# Mutational analysis of a minibinder against an archaeal Mrr domain-containing protein

The target was the restriction endonuclease type IV Mrr domain-containing protein from Candidatus Bathyarchaeota archaeon.

Target sequence: MHVQLLQRDVKISSEIFEKLLQKYKNLGLVYVRDCFVEASREQRLALAVRALELGADVEDVCRFLDWDEFEQVAVLAFKANGYAVKKNFRFKAAGRRWEIDVVGLKEPLIVCADCKHWNRGWRKAATAKAVDAQIQRAEAFAGSIEKHVRQMPRIIEWQEILVVPIVISLMPAPFKFYRNVPVVPILQLQDFLDYMPAYVHEMKTFRGKFSNRRLSL

Starting binder sequence: FRFNLRNLDGLTPAELEEILTRELFPAMRRAWRRRRRGESDEGFSDEDKIERRLLLAFLRFIRSVN

This is the structural model for those sequences.
């Protein structure tokens, strides 16, 4: 896109645009080469922070963040609560292939999280659909628990396994719970994981059980 | 000028984690609190509002090459 078209799209004068571009160049927030404006991932994240500090809505900024950036924040929240983490966990069960965005492991809990990156604000129907899909993933995971020992060998030693589906969102969703599945804003995830074990009996769970025939081995 | 905004890689997972934890996440929390209180535009000059529109436009074009 030509700079002049961008200036008209954002309705700013060429004087203001040149001043701001020079400012960002001098601050090291962008790299300008010939006629191109370029940014590293670090520079792009710094531009996002600056937009937020100048009053941009979180939803508008986060719409342009990468999916793996959201996932990494979620991983941080799990690790801060003592969970071991598997990202993008893929498995086969019930004649299908499944993928879970983040799997957190802390005896007796296996938390299966779906990370919903917003291209739009949360809607009641979209939230319900996301929860229903995560229930299916968690059920499939729990029903194939013996297959997961290869990648998660410590779980064979657990006396109890509770598989807990959750959905992680950027902004608050229309529900705090849907079908007893938590819908947790990313900004609240670390605190939620701290409190969750005390309330897990009120949440949707699936028990993971090893075959009794294999317990004698 | 032509915009060909590239996401130039070079950030390790640890560096990404540091930036998200120390910079982006706190800024998101502050912005979210402002919106919740109904204070989205309070204390921002016209110049600030112009700058944030440009920043959102940059983010749109840098967004992803992945």

Every structure and every verdict on binding given here was computed; none was measured in the laboratory.

## R2E/F58M

The first candidate carried two mutations, R2E in the N-terminal loop and F58M in helix 2, and was a better predicted binder than the starting design. Position 2 had no steady contact with the target before or after the change. F58 had packed against the target's L6 and Y24; M58 kept both and added V30. Methionine's slimmer, flexible chain may suit this apolar patch, although the two mutations were not separated. Both were carried forward, and this candidate became the incumbent.

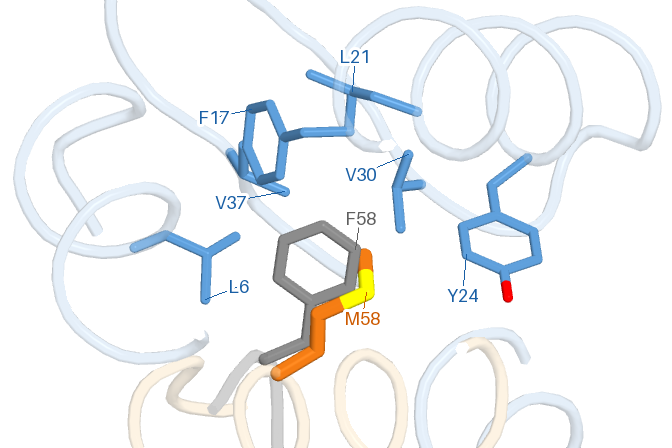
Close-up of F58M with the target's L6, F17, L21, Y24, V30 and V37; the old side chain is gray, the new one orange and the target's residues blue. Each close-up shows one of several predicted models, with close polar atoms joined by dashes; the text goes by what most predictions agree on, which may be fewer bonds.

## A27L

A27L changed a small residue in the middle of helix 1. The candidate was a poorer predicted binder than the incumbent, which was retained. A27 had rested on the target's L52, whereas L27 touched V49, L52 and E53. More contact at this position therefore did not bring a better prediction. Elsewhere, the binder's L11 lost its contacts with the target's R41 and E42, and L16 lost R41. The larger side chain was perhaps too bulky for a closely packed stretch of helix.

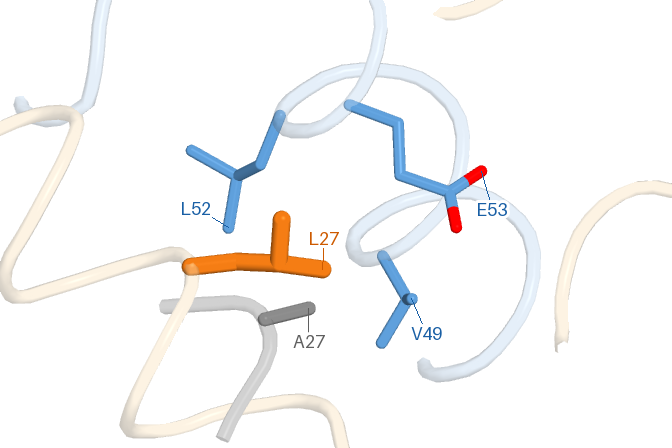
Close-up of A27L with the target's V49, L52 and E53.

## L54N

L54N replaced an apolar residue of helix 2 with a polar one, and was predicted to be damaging; the incumbent stayed in place. L54 had been surrounded by the target's L6, V10, F17, L20 and Y24. N54 reached only I12 and L20. A likely reason is polarity: an amide side chain is poorly matched to a largely apolar pocket and cannot replace the contacts that leucine made there. The salt bridge between the binder's R35 and the target's D57 was also absent from this model.

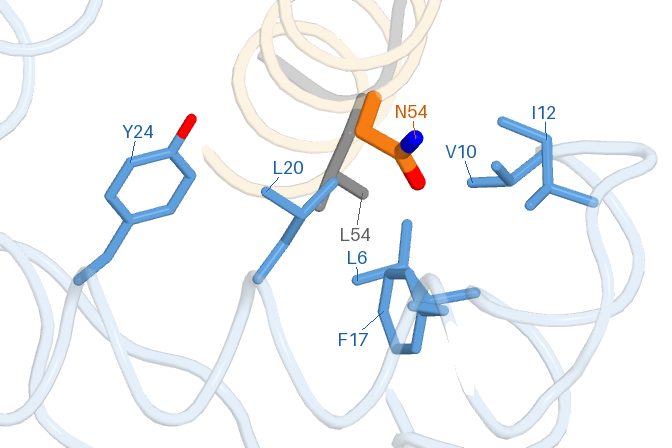
Close-up of L54N with the target's L6, V10, I12, F17, L20 and Y24.

## R60E

R60E reversed the charge of a residue near the end of helix 2. It was predicted to be tolerated, with binding about level with the incumbent, which was kept. R60 had formed a salt bridge with the target's D9 and packed on F64; E60 retained only the contact with F64. The lost bridge may have been offset by a new one between the binder's R6 and the target's E38, but the prediction does not establish this.

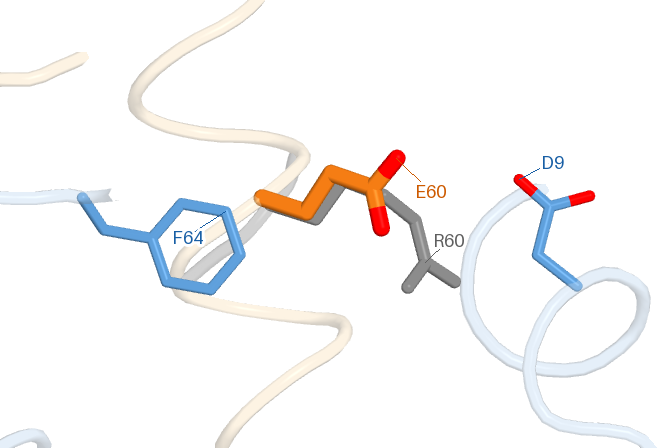
Close-up of R60E with the target's D9 and F64.

## E23V/R63L

This candidate combined E23V in helix 1 with R63L in the C-terminal loop. It was predicted to bind more weakly than the incumbent, which was not replaced. E23 had made only marginal contact with the target's V49, and V23 packed on it more fully. R63 had lain at the edge of A39, while L63 settled against R44 and F64. Both positions thus gained apolar contact, so the local contacts do not explain the decline, nor can it be assigned to either mutation.

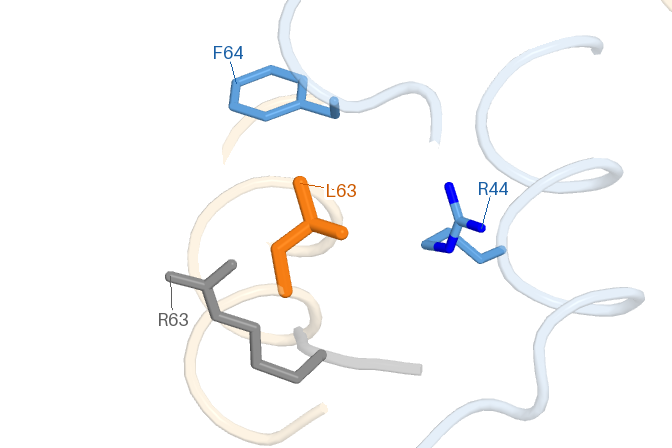
Close-up of R63L with the target's R44 and F64.

## A31F

A31F placed a large aromatic ring on helix 1, one turn beyond A27. The candidate was a far poorer predicted binder, and the incumbent was unchanged. A31 had packed on the target's V58; F31 kept that contact and added D57. The binder's L11 meanwhile lost both R41 and E42. Size is the plausible cause: a ring this much larger than alanine may have fitted only by disturbing the packing around it.

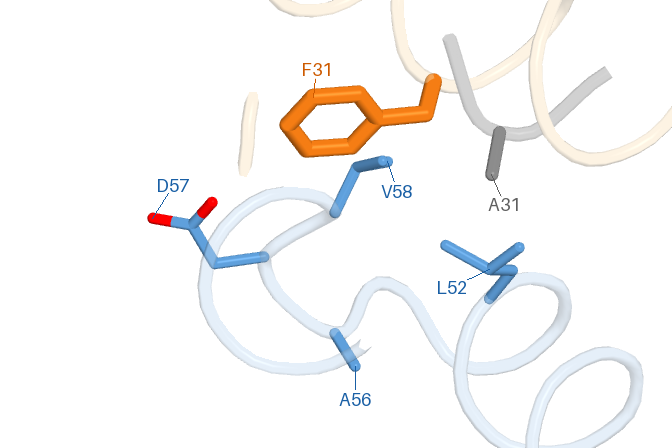
Close-up of A31F with the target's L52, A56, D57 and V58.

## L11M

L11M exchanged one apolar side chain for another in the loop before helix 1. The candidate matched the incumbent in predicted binding and was not adopted. Both L11 and M11 packed on the target's R41 and E42. The two residues are similar in size and polarity, which probably explains why the change made so little difference.

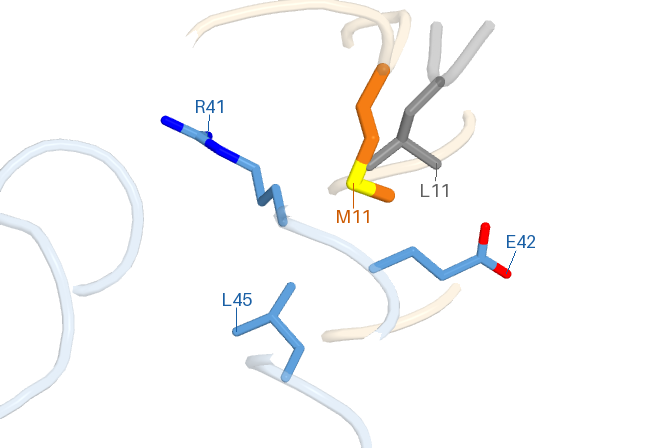
Close-up of L11M with the target's R41, E42 and L45.

## W32Y/S64R

Here W32Y, towards the C-terminal end of helix 1, was paired with S64R in the C-terminal loop. The pair was predicted to be tolerated, leaving binding roughly unchanged and the incumbent in place. W32 had packed on the target's L187 and Q188; Y32 still packed on L187 and formed a hydrogen bond to Q188. S64 had made a hydrogen bond to the backbone of R41, whereas R64 had no steady contact. Tyrosine is both aromatic and polar, so it could plausibly serve both target residues.

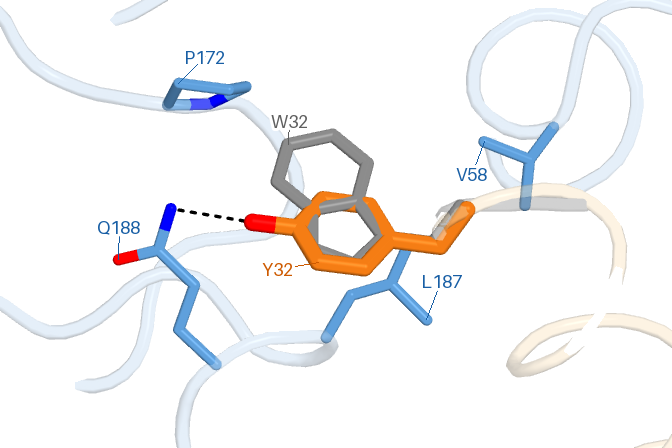
Close-up of W32Y with the target's V58, P172, L187 and Q188.

## F25I/F44Y

F25I lay in helix 1 and F44Y in the loop between the helices. Together they gave a candidate predicted to bind about as well as the incumbent, which was retained. F25 had packed on the target's V73, L76 and A77, of which I25 kept only V73. Y44 preserved the contacts of F44 with L54 and G55 and added a hydrogen bond to the backbone of E53. The gain at position 44 may have balanced the loss at position 25, but neither mutation was tested alone.

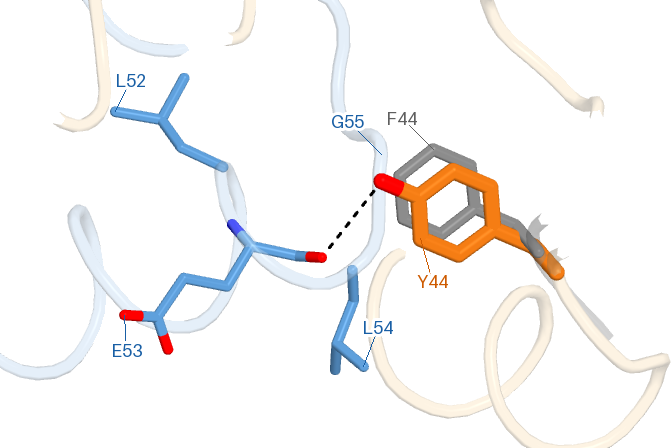
Close-up of F44Y with the target's L52, E53, L54 and G55.

## R53V/R60M

Two arginines of helix 2 were replaced in this candidate, by R53V and R60M. It was a poorer predicted binder, and the incumbent stood. R53 had made a hydrogen bond to the backbone of the target's V10, and V53 had no steady contact. M60 kept the packing of R60 on F64 but lost the salt bridge with D9. Since R60E had also lost that bridge and was tolerated, the missing hydrogen bond at position 53 is the likelier cause, though methionine and glutamate are not equivalent.

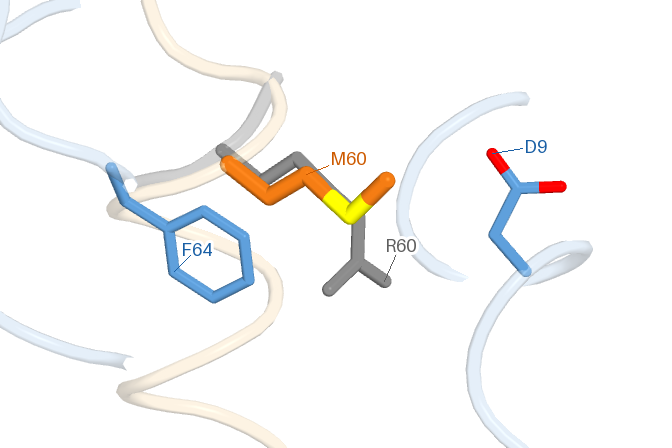
Close-up of R60M with the target's D9 and F64.

## D48E/L59E

D48E, at the start of helix 2, was combined with L59E near its end. The candidate was predicted to bind more weakly than the incumbent, which was kept. E48 packed on the target's L54 just as D48 had. E59 still touched R44, A48 and F64, the residues L59 had packed on, and gained a hydrogen bond to the backbone of A48. A charged side chain is nevertheless a poor match for the apolar A48 and F64, which may have outweighed that gain.

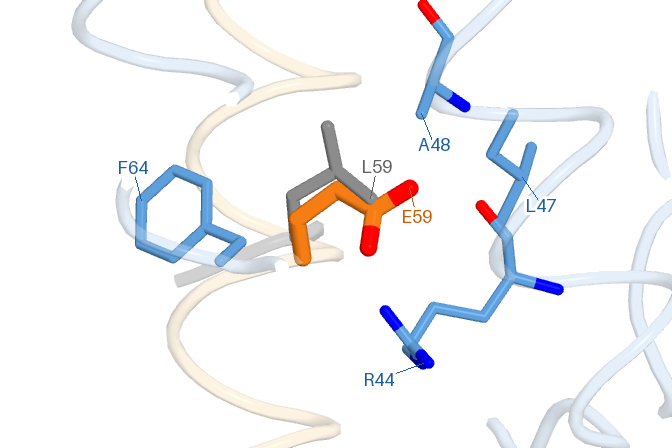
Close-up of L59E with the target's R44, L47, A48 and F64.

## A27M/E51Y

This candidate joined A27M in helix 1 to E51Y in helix 2, and was predicted to be severely damaging. The incumbent was unchanged. M27 packed on the target's L52 and E53, where A27 had touched L52 alone. E51 had formed salt bridges with K23 and R50 and a hydrogen bond to Y24, besides packing on L20, Y24 and L54; Y51 kept only L20 and L54. Tyrosine carries no negative charge to pair with K23 and R50, a probable contributor, although the share due to A27M is unknown.

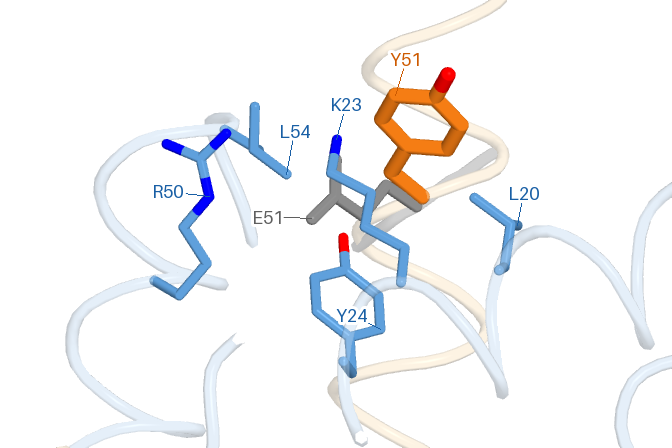
Close-up of E51Y with the target's L20, K23, Y24, R50 and L54.

## L59F

L59F put an aromatic ring at the helix 2 position tested earlier with glutamate. It was predicted to be advantageous, and the candidate became the new incumbent, carrying R2E, F58M and L59F. L59 had packed on the target's R44, A48 and F64. F59 held all three, added V61 and L65, and made a hydrogen bond to R44 through its own backbone. The larger apolar ring probably filled this patch of the target more completely.

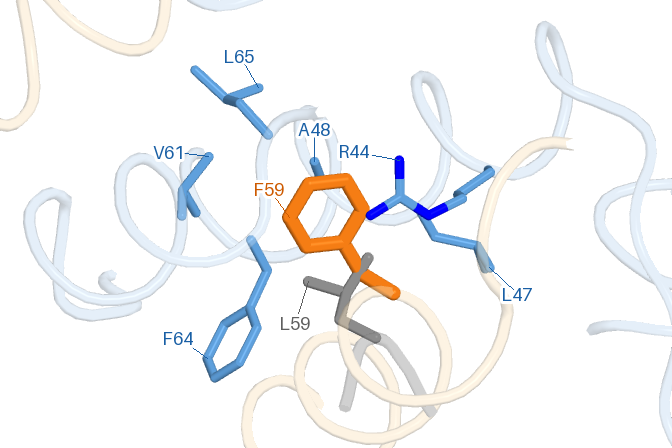
Close-up of L59F with the target's R44, L47, A48, V61, F64 and L65.

## E17K

E17K reversed a charge in helix 1, and the result was a poorer predicted binder than the incumbent, which was retained. E17 had packed on the target's Q72 and formed a salt bridge with K79. K17 still packed on Q72 but brought a second positive charge close to K79. Replacing attraction with repulsion is the simplest explanation.

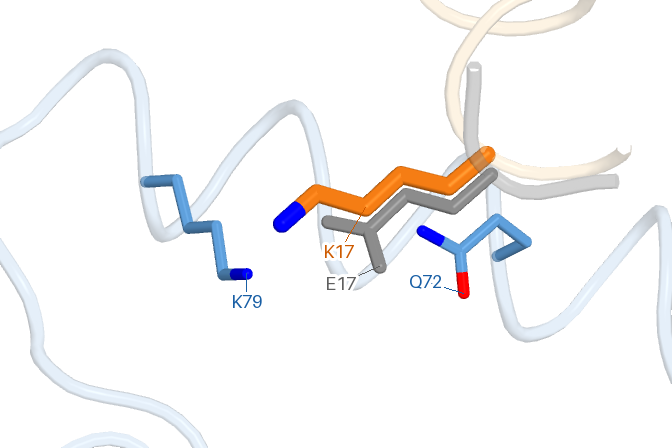
Close-up of E17K with the target's Q72 and K79.

## E23R

E23R returned to a helix 1 position that had earlier been changed to valine. The candidate was predicted to bind more weakly, and the incumbent held. E23 had barely reached the target's V49, while R23 packed on it. Some contacts elsewhere were lost, including that of the binder's E17 with Q72, and others were gained. No clear reason for the decline emerges from them.

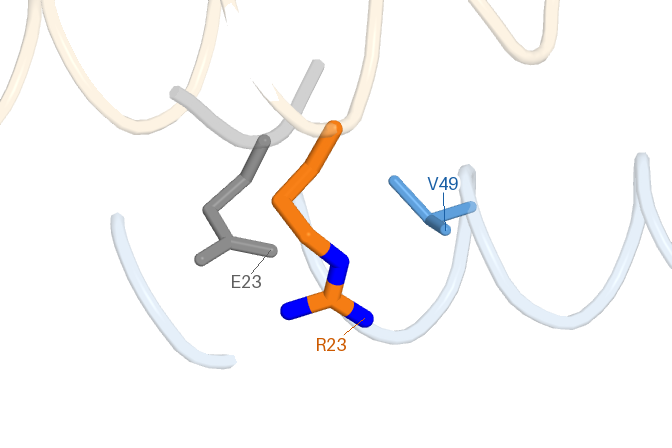
Close-up of E23R with the target's V49.

## F3V/R35K

F3V in the N-terminal loop accompanied R35K in helix 1. Predicted binding was essentially unaltered, and the incumbent was kept. Neither F3 nor V3 had a steady contact with the target. At position 35, arginine and lysine alike formed salt bridges with D57 and E59. Retention of the positive charge probably accounts for the tolerance.

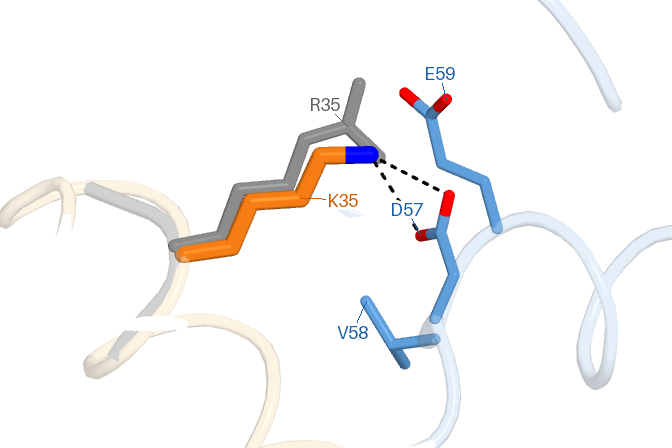
Close-up of R35K with the target's D57, V58 and E59.

## F61D/I62L

F61D, at the end of helix 2, and I62L, in the loop that follows, were introduced together. They were predicted to be tolerated, with no meaningful change from the incumbent, which remained. F61 had packed on the target's M1 and D9; D61 kept M1 but placed a like charge near D9. L62 exchanged the contact of I62 with E38 for one with M1, and kept V37, A39 and the backbone hydrogen bond to R44. The binder's R60 also formed a salt bridge with D9, which may have softened the repulsion.

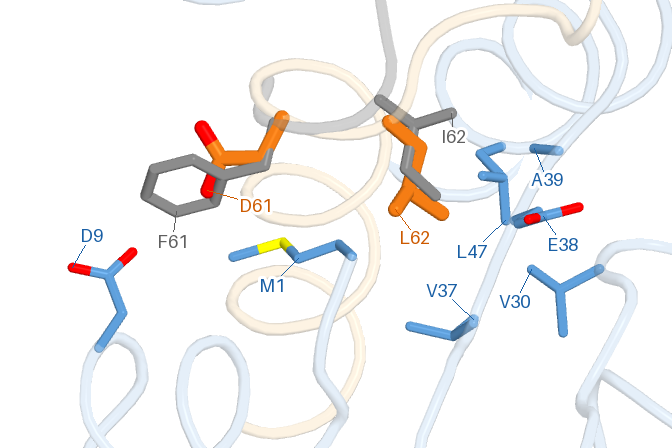
Close-up of I62L and F61D with the target's M1, D9, V30, V37, E38, A39 and L47.

## E17R/I62L

E17R in helix 1 was tested alongside I62L in the C-terminal loop. This candidate was a poorer predicted binder, and the incumbent was not displaced. E17 had packed on the target's Q72 and bridged to K79, whereas R17 had no steady contact. L62 kept V37, A39 and the backbone hydrogen bond to R44, losing only E38. Because I62L had been tolerated beside F61D, and E17K had been unfavorable alone, the loss of negative charge at position 17 is the likelier cause.

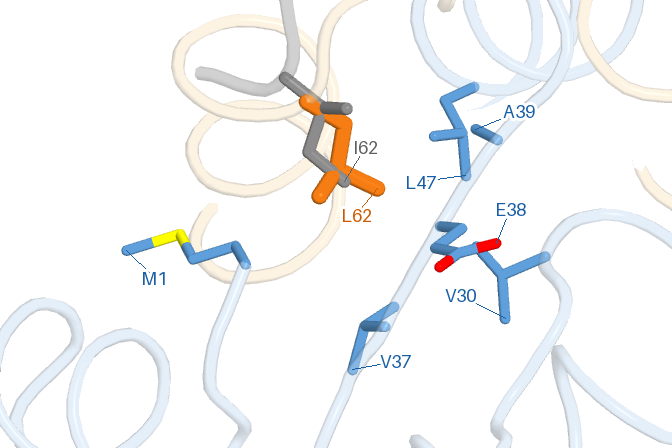
Close-up of I62L with the target's M1, V30, V37, E38, A39 and L47.

## The overall best design

The best predicted binder of the series was the L59F candidate, which differed from the starting design by R2E, F58M and L59F.

Final binder sequence: FEFNLRNLDGLTPAELEEILTRELFPAMRRAWRRRRRGESDEGFSDEDKIERRLLLAMFRFIRSVN

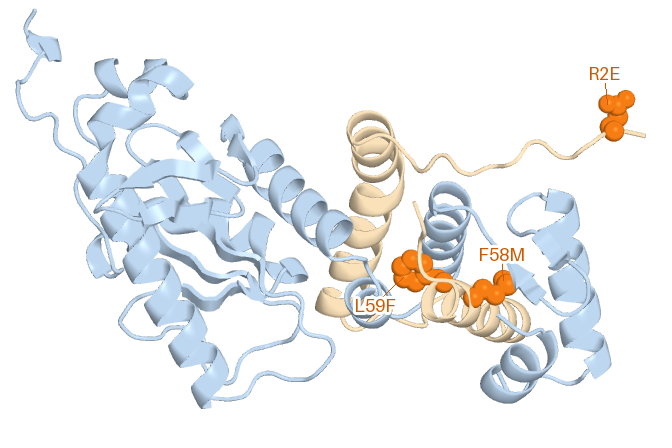
The whole final complex, with the target in pale blue, the binder in pale orange and the side chains that differ from the start shown as orange spheres.

## What this target wants from a binder

The predictions favor a binder whose helix 2 presents apolar side chains to the target. Position 54 calls for leucine rather than a polar residue, because it sits among L6, V10, F17, L20 and Y24. Position 59 favored phenylalanine over leucine, and glutamate there appeared in a weaker candidate. Methionine at position 58 looks suitable, though it was tested only together with R2E.

Charge matters around this core. A negative residue at position 17 suits the target's K79, and both positively charged replacements accompanied weaker predictions. Glutamate at position 51 faces K23 and is probably worth keeping, as is R53, which bonds to the backbone of V10; each was changed only in company with another mutation. At position 35, either arginine or lysine can pair with D57 and E59.

On helix 1, positions 27 and 31 favor alanine: leucine at 27 and phenylalanine at 31 were each unfavorable alone, even though they added contacts. E23 is also best left alone, for reasons the contacts do not reveal. There appears to be more freedom at position 11, where methionine served as well as leucine, and at position 60, where glutamate was tolerated. The tolerated pairs suggest some latitude at positions 25, 32, 44, 61 and 62 as well. Above all, the predictions caution against judging a mutation by the number of contacts it adds; the fit of size, polarity and charge was the better guide.